The target is a DUF6471 domain-containing protein from a Gammaproteobacteria bacterium, possibly just one domain of it. Its site spans two helical stretches and the chain's C-terminal tail.

Target sequence: MQTAQKSPPHYVHDPKWATGVSRLIKAHMAATGITYADLSAKLKNLGTSQSPENLRVKINRGNFGAQLFVQLLIVMGKTEINLKELELIVDNVDL

Starting minibinder, 85 residues: MTMKERLEKMARKLKIAKASGSEIVQRAELYAIVDVLREVGEKQKGDPEVAKFLEDLYAGKAEYERTGSLDLAIRVIEERAAALQ

Here is the predicted structure of the unmutated complex.
């Protein structure tokens, strides 16, 4: 049996979900007072190198993978995620 | 979509966020709405009614930050929508 590593490059690039994830992360940043510089420093302690500028771009676009998503929540002090909150944010992104 | 219709939709979304009972949903929705309306209003900064609306909108955001209540922000947006054609 052959494992296909050449899966199509068609990722889910749904602007609705990217916007929703962006708004979720920014809401947590605002609630905790954590800046992009703070995030960068805290991620470095986890072994992840991301400049504040890169984080700002990625977070504003919602363009990052699951590993970084989890790390961002952890460094903002979140011990759990409520998927119903994210889903509601996503459902209402069109302003 | 007209600005009136857009504001009415934004007010409805804030009411949905309020009904959710979630601080993170409420904050995400309010802050996104305020950011959009600030950007739109800055293009019309010479209009005193737009300037007043933006001041009232920021007062609604500050009230949310102080009390957790979206009610002032919702009212400001609804009143602006009612004033438009």
């Amino acid at each position: 049996m052959q494992t296909a590593q050449k899966s199509p490059p068609h990722y889910v690039h749904d602007p609705k979900w990217a916007t929703g994830v962006s708004r979720l992360i920014k809401a947590h940043m605002a609630a905790t007072g954590i800046t992009y510089a703070d995030l960068s420093a805290k991620l470095k302690n986890l072994g992840t190198s991301q400049s504040p500028e890169n984080l700002r771009v990625k977070i504003n676009r919602g363009n990052f993978g699951a590993q970084l998503f989890v790390q961002l929540l952890i460094v903002m002090g979140k011990t759990e995620i409520n998927l119903k909150e994210l889903e509601l944010i996503v459902d209402n992104v069109d302003l | 979509m007209t600005m009136k219709e857009r504001l009415e939709k934004m007010a409805r979304k804030l009411k949905i966020a309020k009904a959710s009972g979630s601080e993170i949903v409420q904050r995400a929705e309010l802050y996104a709405i305020v950011d959009v309306l600030r950007e739109v209003g800055e293009k019309q900064k010479g209009d005193p009614e737009v300037a007043k609306f933006l001041e009232d909108l920021y007062a609604g955001k500050a009230e949310y930050e102080r009390t957790g209540s979206l009610d002032l922000a919702i009212r400001v947006i609804e009143e602006r929508a009612a004033a438009l054609q």

All structures and binding effects here are computed predictions, with no experimental measurements behind them. Each round changes the template, the best design so far, and the template stays unless a variant beats it.

What does A28F + A32I do to affinity? Both alanines, on the binder's second helix, touch target Arg23, and Ala28 also meets target Ile89. Predicted affinity falls sharply. No reliable complex emerges, perhaps because the larger side chains cannot fit.

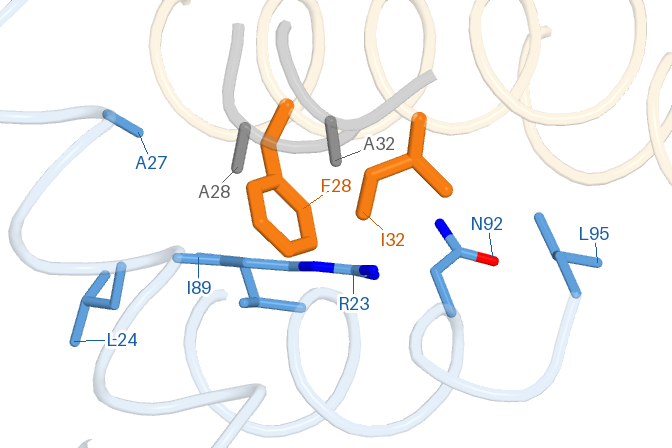
A28F + A32I near target Arg23 and Ile89, with old side chains gray, new ones orange and target residues blue. Here and below, any dashes link polar atoms that lie close in one sampled model; the text goes by what most predictions agree on, which may be fewer bonds.

Does K9E + A28L weaken or strengthen the grip? Lys9, on the binder's first helix, forms a salt bridge with target Asp94 and touches Leu95, while binder Ala28 adjoins target Arg23 and Ile89. The modelled grip weakens greatly. The pose is uncertain; repulsion from Asp94 and crowding are both plausible.

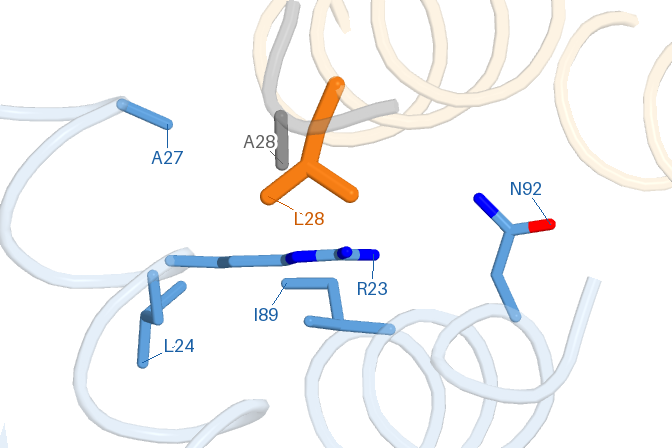
A28L near target Arg23 and Ile89.

How does S22I + A32V affect the bound state? Binder Ser22, in a loop, hydrogen-bonds to target Glu85, and binder Ala32 contacts target Arg23. The computed bound state is strongly destabilised. No dependable pose appears. Isoleucine cannot supply serine's hydrogen bond, and valine may be too bulky.

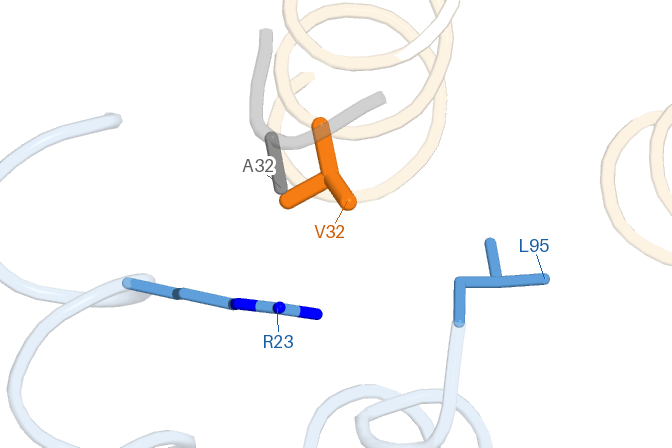
A32V near target Arg23 and Leu95.

Would dropping D35E + I77V mean missing a better binder? Neither Asp35, on the binder's second helix, nor Ile77, on its fourth, steadily touches the target. Yes, predicted binding improves, and this becomes the template. The replacements make no lasting contact either, leaving the gain unexplained.

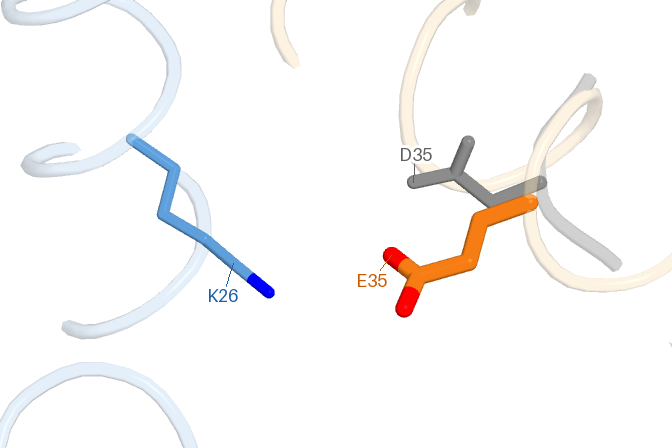
D35E near target Lys26.

What does I24N + I33G do to affinity? On the binder's second helix, Ile24 rests against target Ala27 and His28, and Ile33 against target Leu95. Expected affinity drops steeply. Binder Asn24 hydrogen-bonds to target Glu85, but both isoleucines' contacts disappear, as do binder Arg6's hold on Leu95 and the Asp94 salt bridge. One polar bond apparently cannot repay those losses.

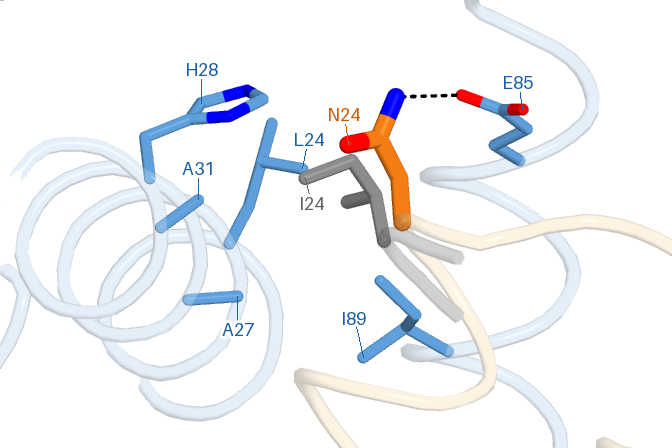
I24N near target Ala27, His28 and Glu85.

Is the grip stronger or weaker with A28E + I33A? Binder Ala28 touches target Arg23 and Ile89, and binder Ile33 touches target Leu95. It is predicted to be much weaker. Without a trustworthy pose, we can only suspect crowding at 28 and lost hydrophobic packing at 33.

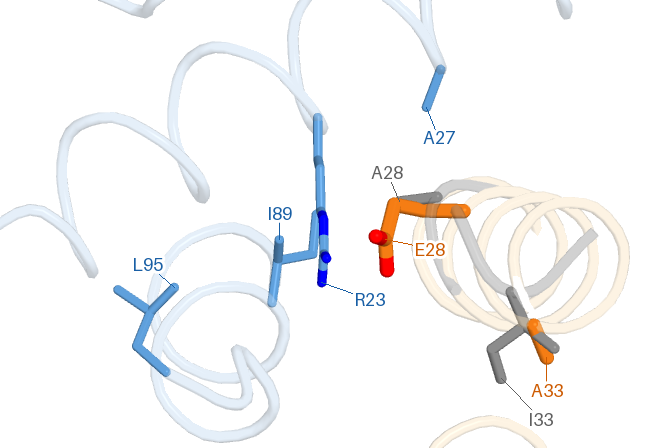
A28E + I33A near target Arg23, Ile89 and Leu95.

What is the impact of M10I + K13E on the bound state? On the binder's first helix, Met10 contacts target Leu95, and Lys13 hydrogen-bonds to the backbone of target Asn92 and Asp94. Modelling shows severe destabilisation. No convincing pose forms. Glutamate cannot donate those bonds and brings negative charge toward an acidic tail, though M10I may contribute.

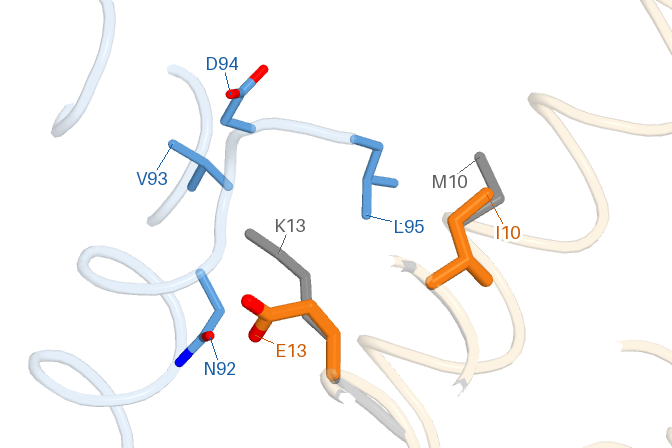
M10I + K13E laid onto the template's pose, near target Asn92, Asp94 and Leu95.

Would skipping A32N + E35K cost us a better binder? Binder Ala32 meets target Arg23, while binder Glu35 has no steady partner. No, predicted binding declines heavily. Binder Asn32 still touches Arg23 and Lys35 stays free, but binder Arg6 releases target Leu95 and the Asp94 salt bridge breaks. Extra bulk at 32 may shift the fit.

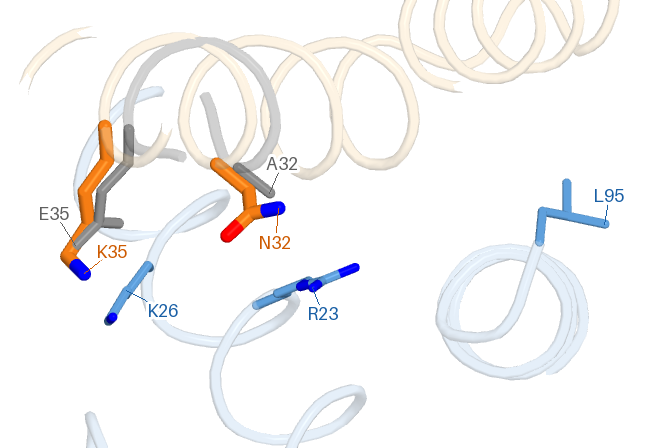
A32N + E35K near target Arg23 and Lys26.

How does affinity respond to I24H + E29A? Binder Ile24 lies against target Ala27 and His28; Glu29, on the same helix, grazes target Ile89, Asn92 and Leu95. Computed affinity plunges. The pose is unresolved, but a polar ring may poorly replace isoleucine's packing.

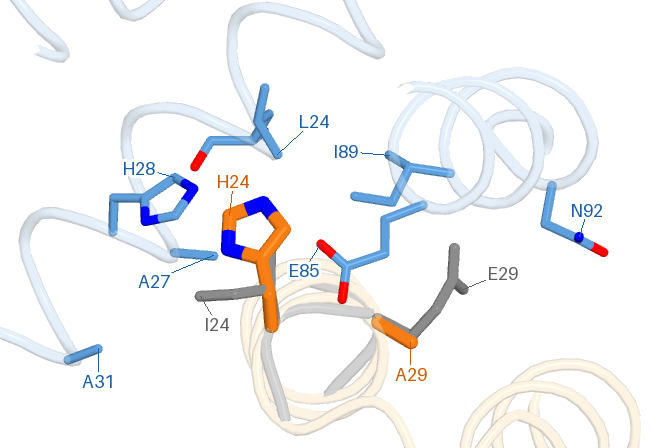
I24H + E29A laid onto the template's pose, near target Ala27, His28 and Asn92.

Does E23K + R27E tighten or loosen the grip? Binder Glu23 brushes target Ala31, while binder Arg27, on the same second helix, covers target Ala27, Ala30 and Ala31. The predicted grip loosens greatly. Binder Lys23 finds no partner, Glu27 reaches only Ala31, and packing on target Leu95 thins. A carboxylate probably suits this nonpolar patch poorly.

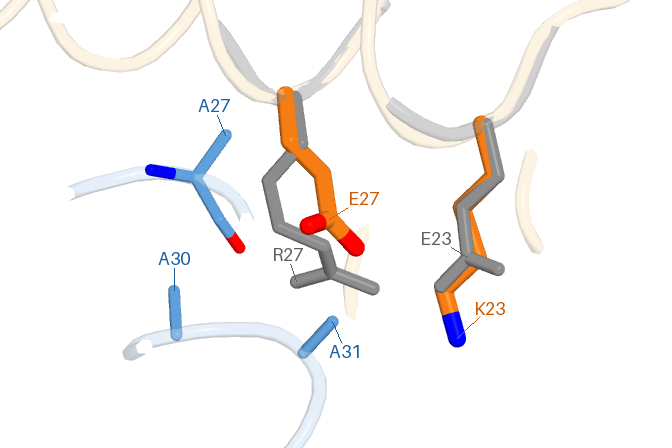
E23K + R27E near target Ala27, Ala30 and Ala31.

How does the bound state fare with K9N + R27I? Binder Lys9 engages target Asp94 and Leu95, and binder Arg27 spans the three target alanines. It is stabilised in the model, giving a new template. Binder Asn9 loses both contacts, while Ile27 packs against target Ala27 and Ala31, and binder Ile24 gains target Glu85. Hydrophobic cover for the alanines plausibly helps, though neither change is tested alone.

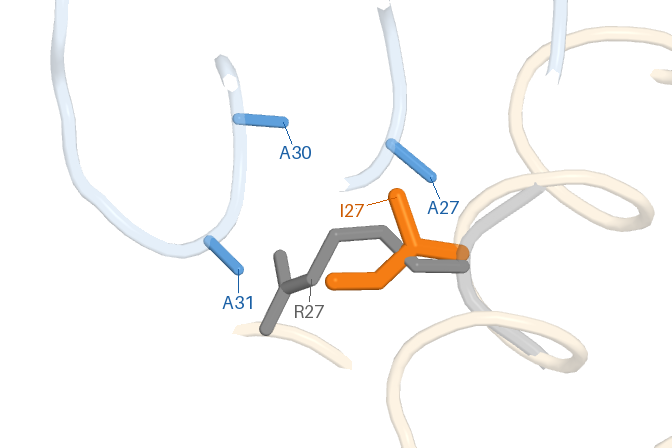
R27I near target Ala27, Ala30 and Ala31.

Would omitting I24V + I27L forfeit a better binder? Binder Ile24 touches target Ala27, His28 and Glu85; binder Ile27 touches target Ala27 and Ala31. No, expected binding is far poorer. The valine loses Ala27, the leucine adds target Ala30, and binder Arg6 and Met10 lose bonding or packing to target Leu95. Shape seems to matter beyond hydrophobicity.

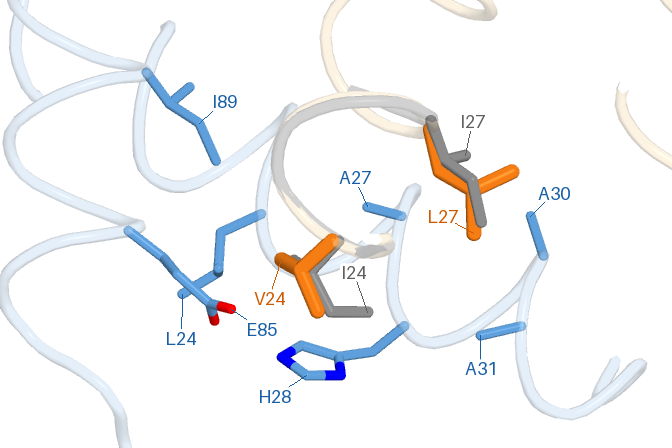
I24V + I27L near target Ala27, His28 and Ala30.

What does S20A + A32G do to affinity? Ser20, on the binder's first helix, skims target Leu88, and binder Ala32 contacts target Arg23. Predicted affinity is much lower. Binder Ala20 still skims Leu88, but Gly32 hardly reaches Arg23, and several tail contacts vanish. Glycine may leave a gap and loosen the helix.

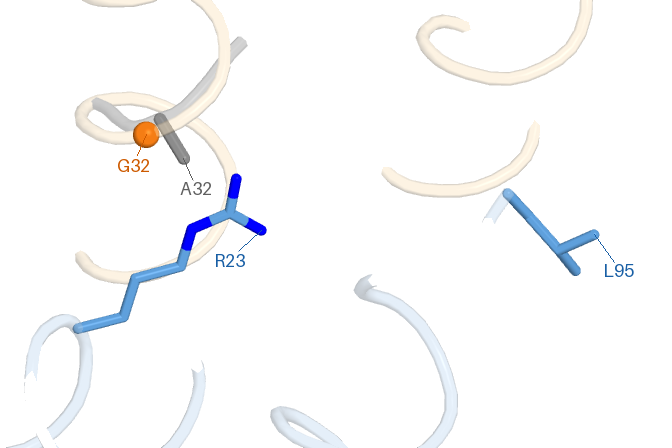
A32G near target Arg23 and Leu95.

Does V25L + A28E strengthen or weaken the grip? On the binder's second helix, Val25 meets target Glu85 and Leu88, and Ala28 meets target Arg23 and Ile89. The computed grip weakens markedly. Yet binder Leu25 adds Ile89, and Glu28 forms a salt bridge with Arg23. These contacts do not explain the loss; crowding might.

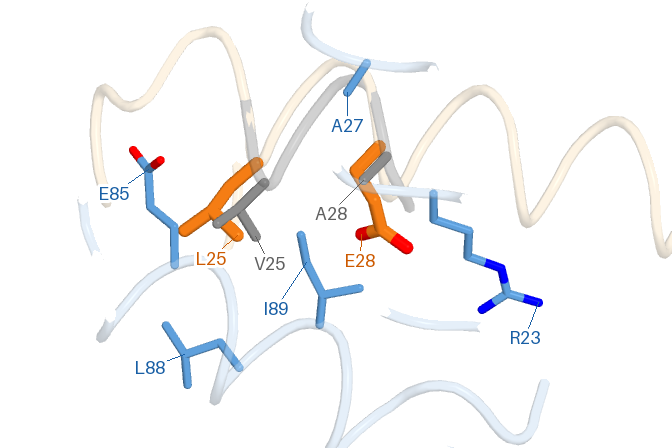
V25L + A28E near target Arg23, Leu88 and Ile89.

How would you characterise the effect of I24M + I27Y on the bound state? Both binder isoleucines touch target Ala27, with Ile24 also on His28 and Glu85, and Ile27 on Ala31. Strong destabilisation is predicted. The replacements keep those partners and tyrosine adds target Ala30, but several bonds and contacts to the tail go. Longer side chains may tilt the binder.

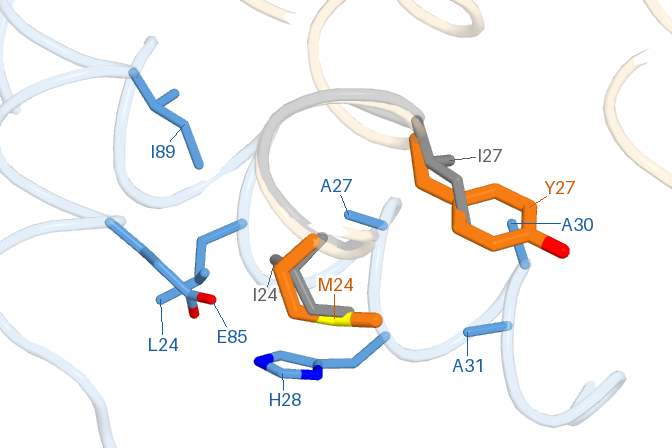
I24M + I27Y near target Ala27, His28 and Ala30.

Would leaving out S22M + E29K mean overlooking a better binder? Binder Ser22 hydrogen-bonds to target Glu85, and binder Glu29 lightly touches target Ile89, Asn92 and Leu95. No, modelled binding falls a long way. Binder Met22 packs against target Lys84, Glu85 and Leu88 without that bond. Binder Lys29 bonds to the backbone of Ile89 and Asn92 but approaches target Arg23, so repulsion may add to the cost.

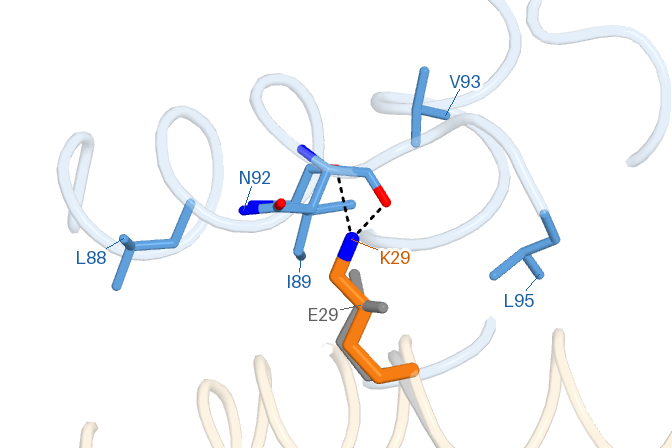
E29K near target Ile89, Asn92 and Leu95.

What happens to affinity with E23K + I24L? Binder Glu23 grazes target Ala31, and binder Ile24 contacts target Ala27, His28 and Glu85. Predicted affinity falls, though less than in earlier losses. The lysine makes no steady contact, while the leucine keeps all three partners and adds target Leu24. The contacts offer no clear explanation.

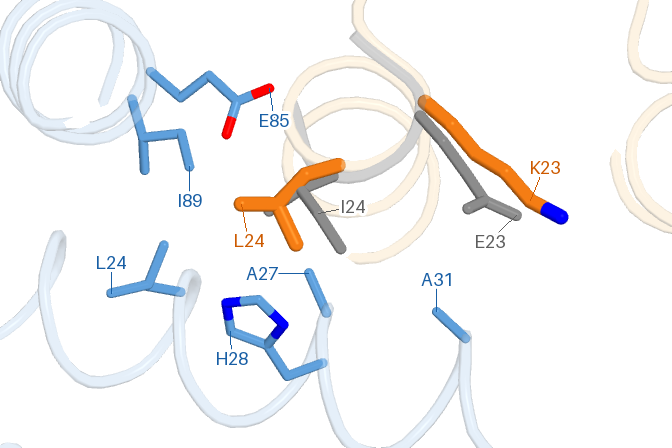
E23K + I24L near target Leu24, His28 and Ala31.

Is the grip firmer or looser with N9K + A28F? Binder Asn9 has no steady partner, and binder Ala28 adjoins target Arg23 and Ile89. It is expected to be far looser. No credible pose forms. Since lysine at 9 sits comfortably in earlier templates, the bulky ring is the likelier cause.

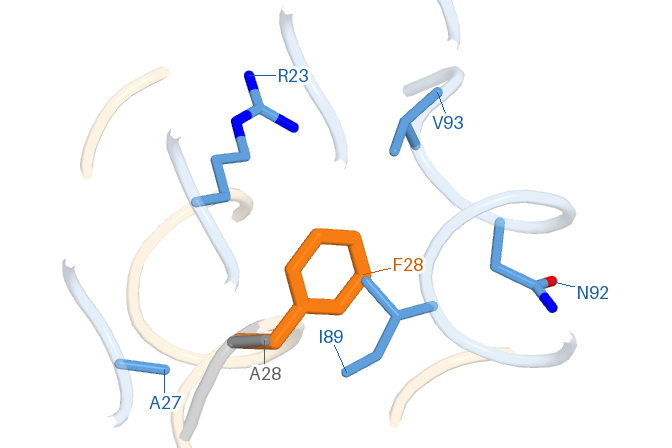
A28F near target Arg23 and Ile89.

How does N9K + E29I affect the bound state? Binder Asn9 makes no lasting contact, and binder Glu29 brushes target Ile89, Asn92 and Leu95. The predicted bound state is stabilised, and both changes are kept. Binder Lys9 regains its salt bridge to target Asp94, bonds to that residue's backbone and touches Leu95. Binder Ile29 only grazes Asn92, while Lys13 trades its Asp94 bond for one to Asn92. Restoring positive charge and removing an acid near the tail may both help.

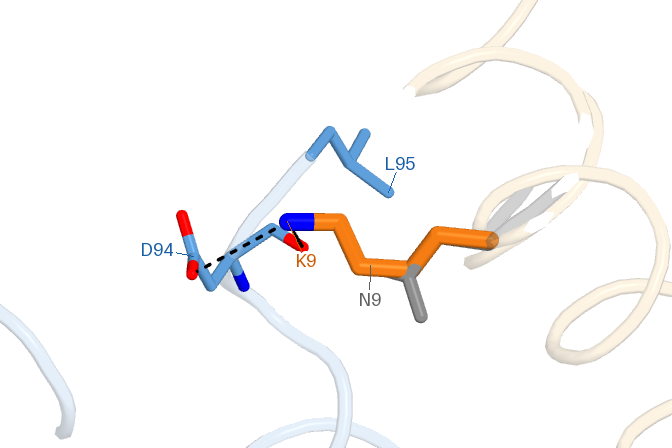
N9K near target Asp94 and Leu95.

This last template is the overall best, predicted to bind far better than the start, with a confidently modelled interface. It carries R27I + E29I + D35E + I77V, with position 9 back to lysine.

Final sequence: MTMKERLEKMARKLKIAKASGSEIVQIAILYAIVEVLREVGEKQKGDPEVAKFLEDLYAGKAEYERTGSLDLAIRVVEERAAALQ

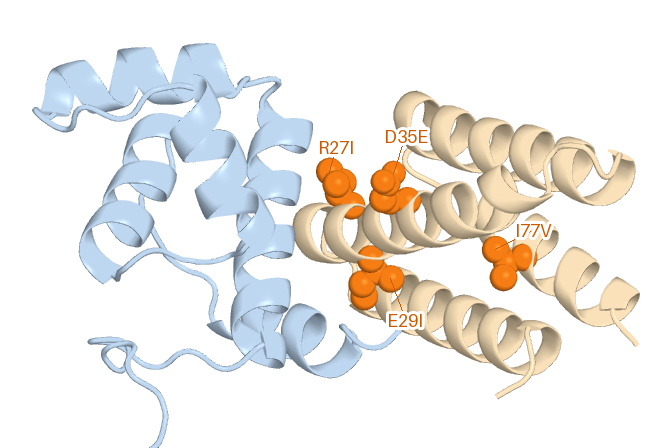
The final complex, target pale blue and binder pale orange, with side chains that differ from the start as orange spheres.

What does this target want? At its tail, the predictions favor positively charged hydrogen-bond donors, binder Arg6, Lys9 and Lys13, although Lys9 proves dispensable in one improved design. Binder Met10, Ile33 and Val36 give target Leu95 hydrophobic cover.

Along the target's helices, they favor binder Ser22 bonding to target Glu85, Val25 against target Leu88, Tyr31 against target Ala30, and isoleucines at binder positions 24 and 27 around target Ala27. Facing target Arg23, binder positions 28 and 32 do best as alanine.

The predictions argue against enlarging either alanine, glycine at 32 or 33, acids at 9, 13 or 27, and lysine at 23 or 29. Because changes come in pairs, these preferences remain inferences, but they suggest that a close fit matters more than added contacts.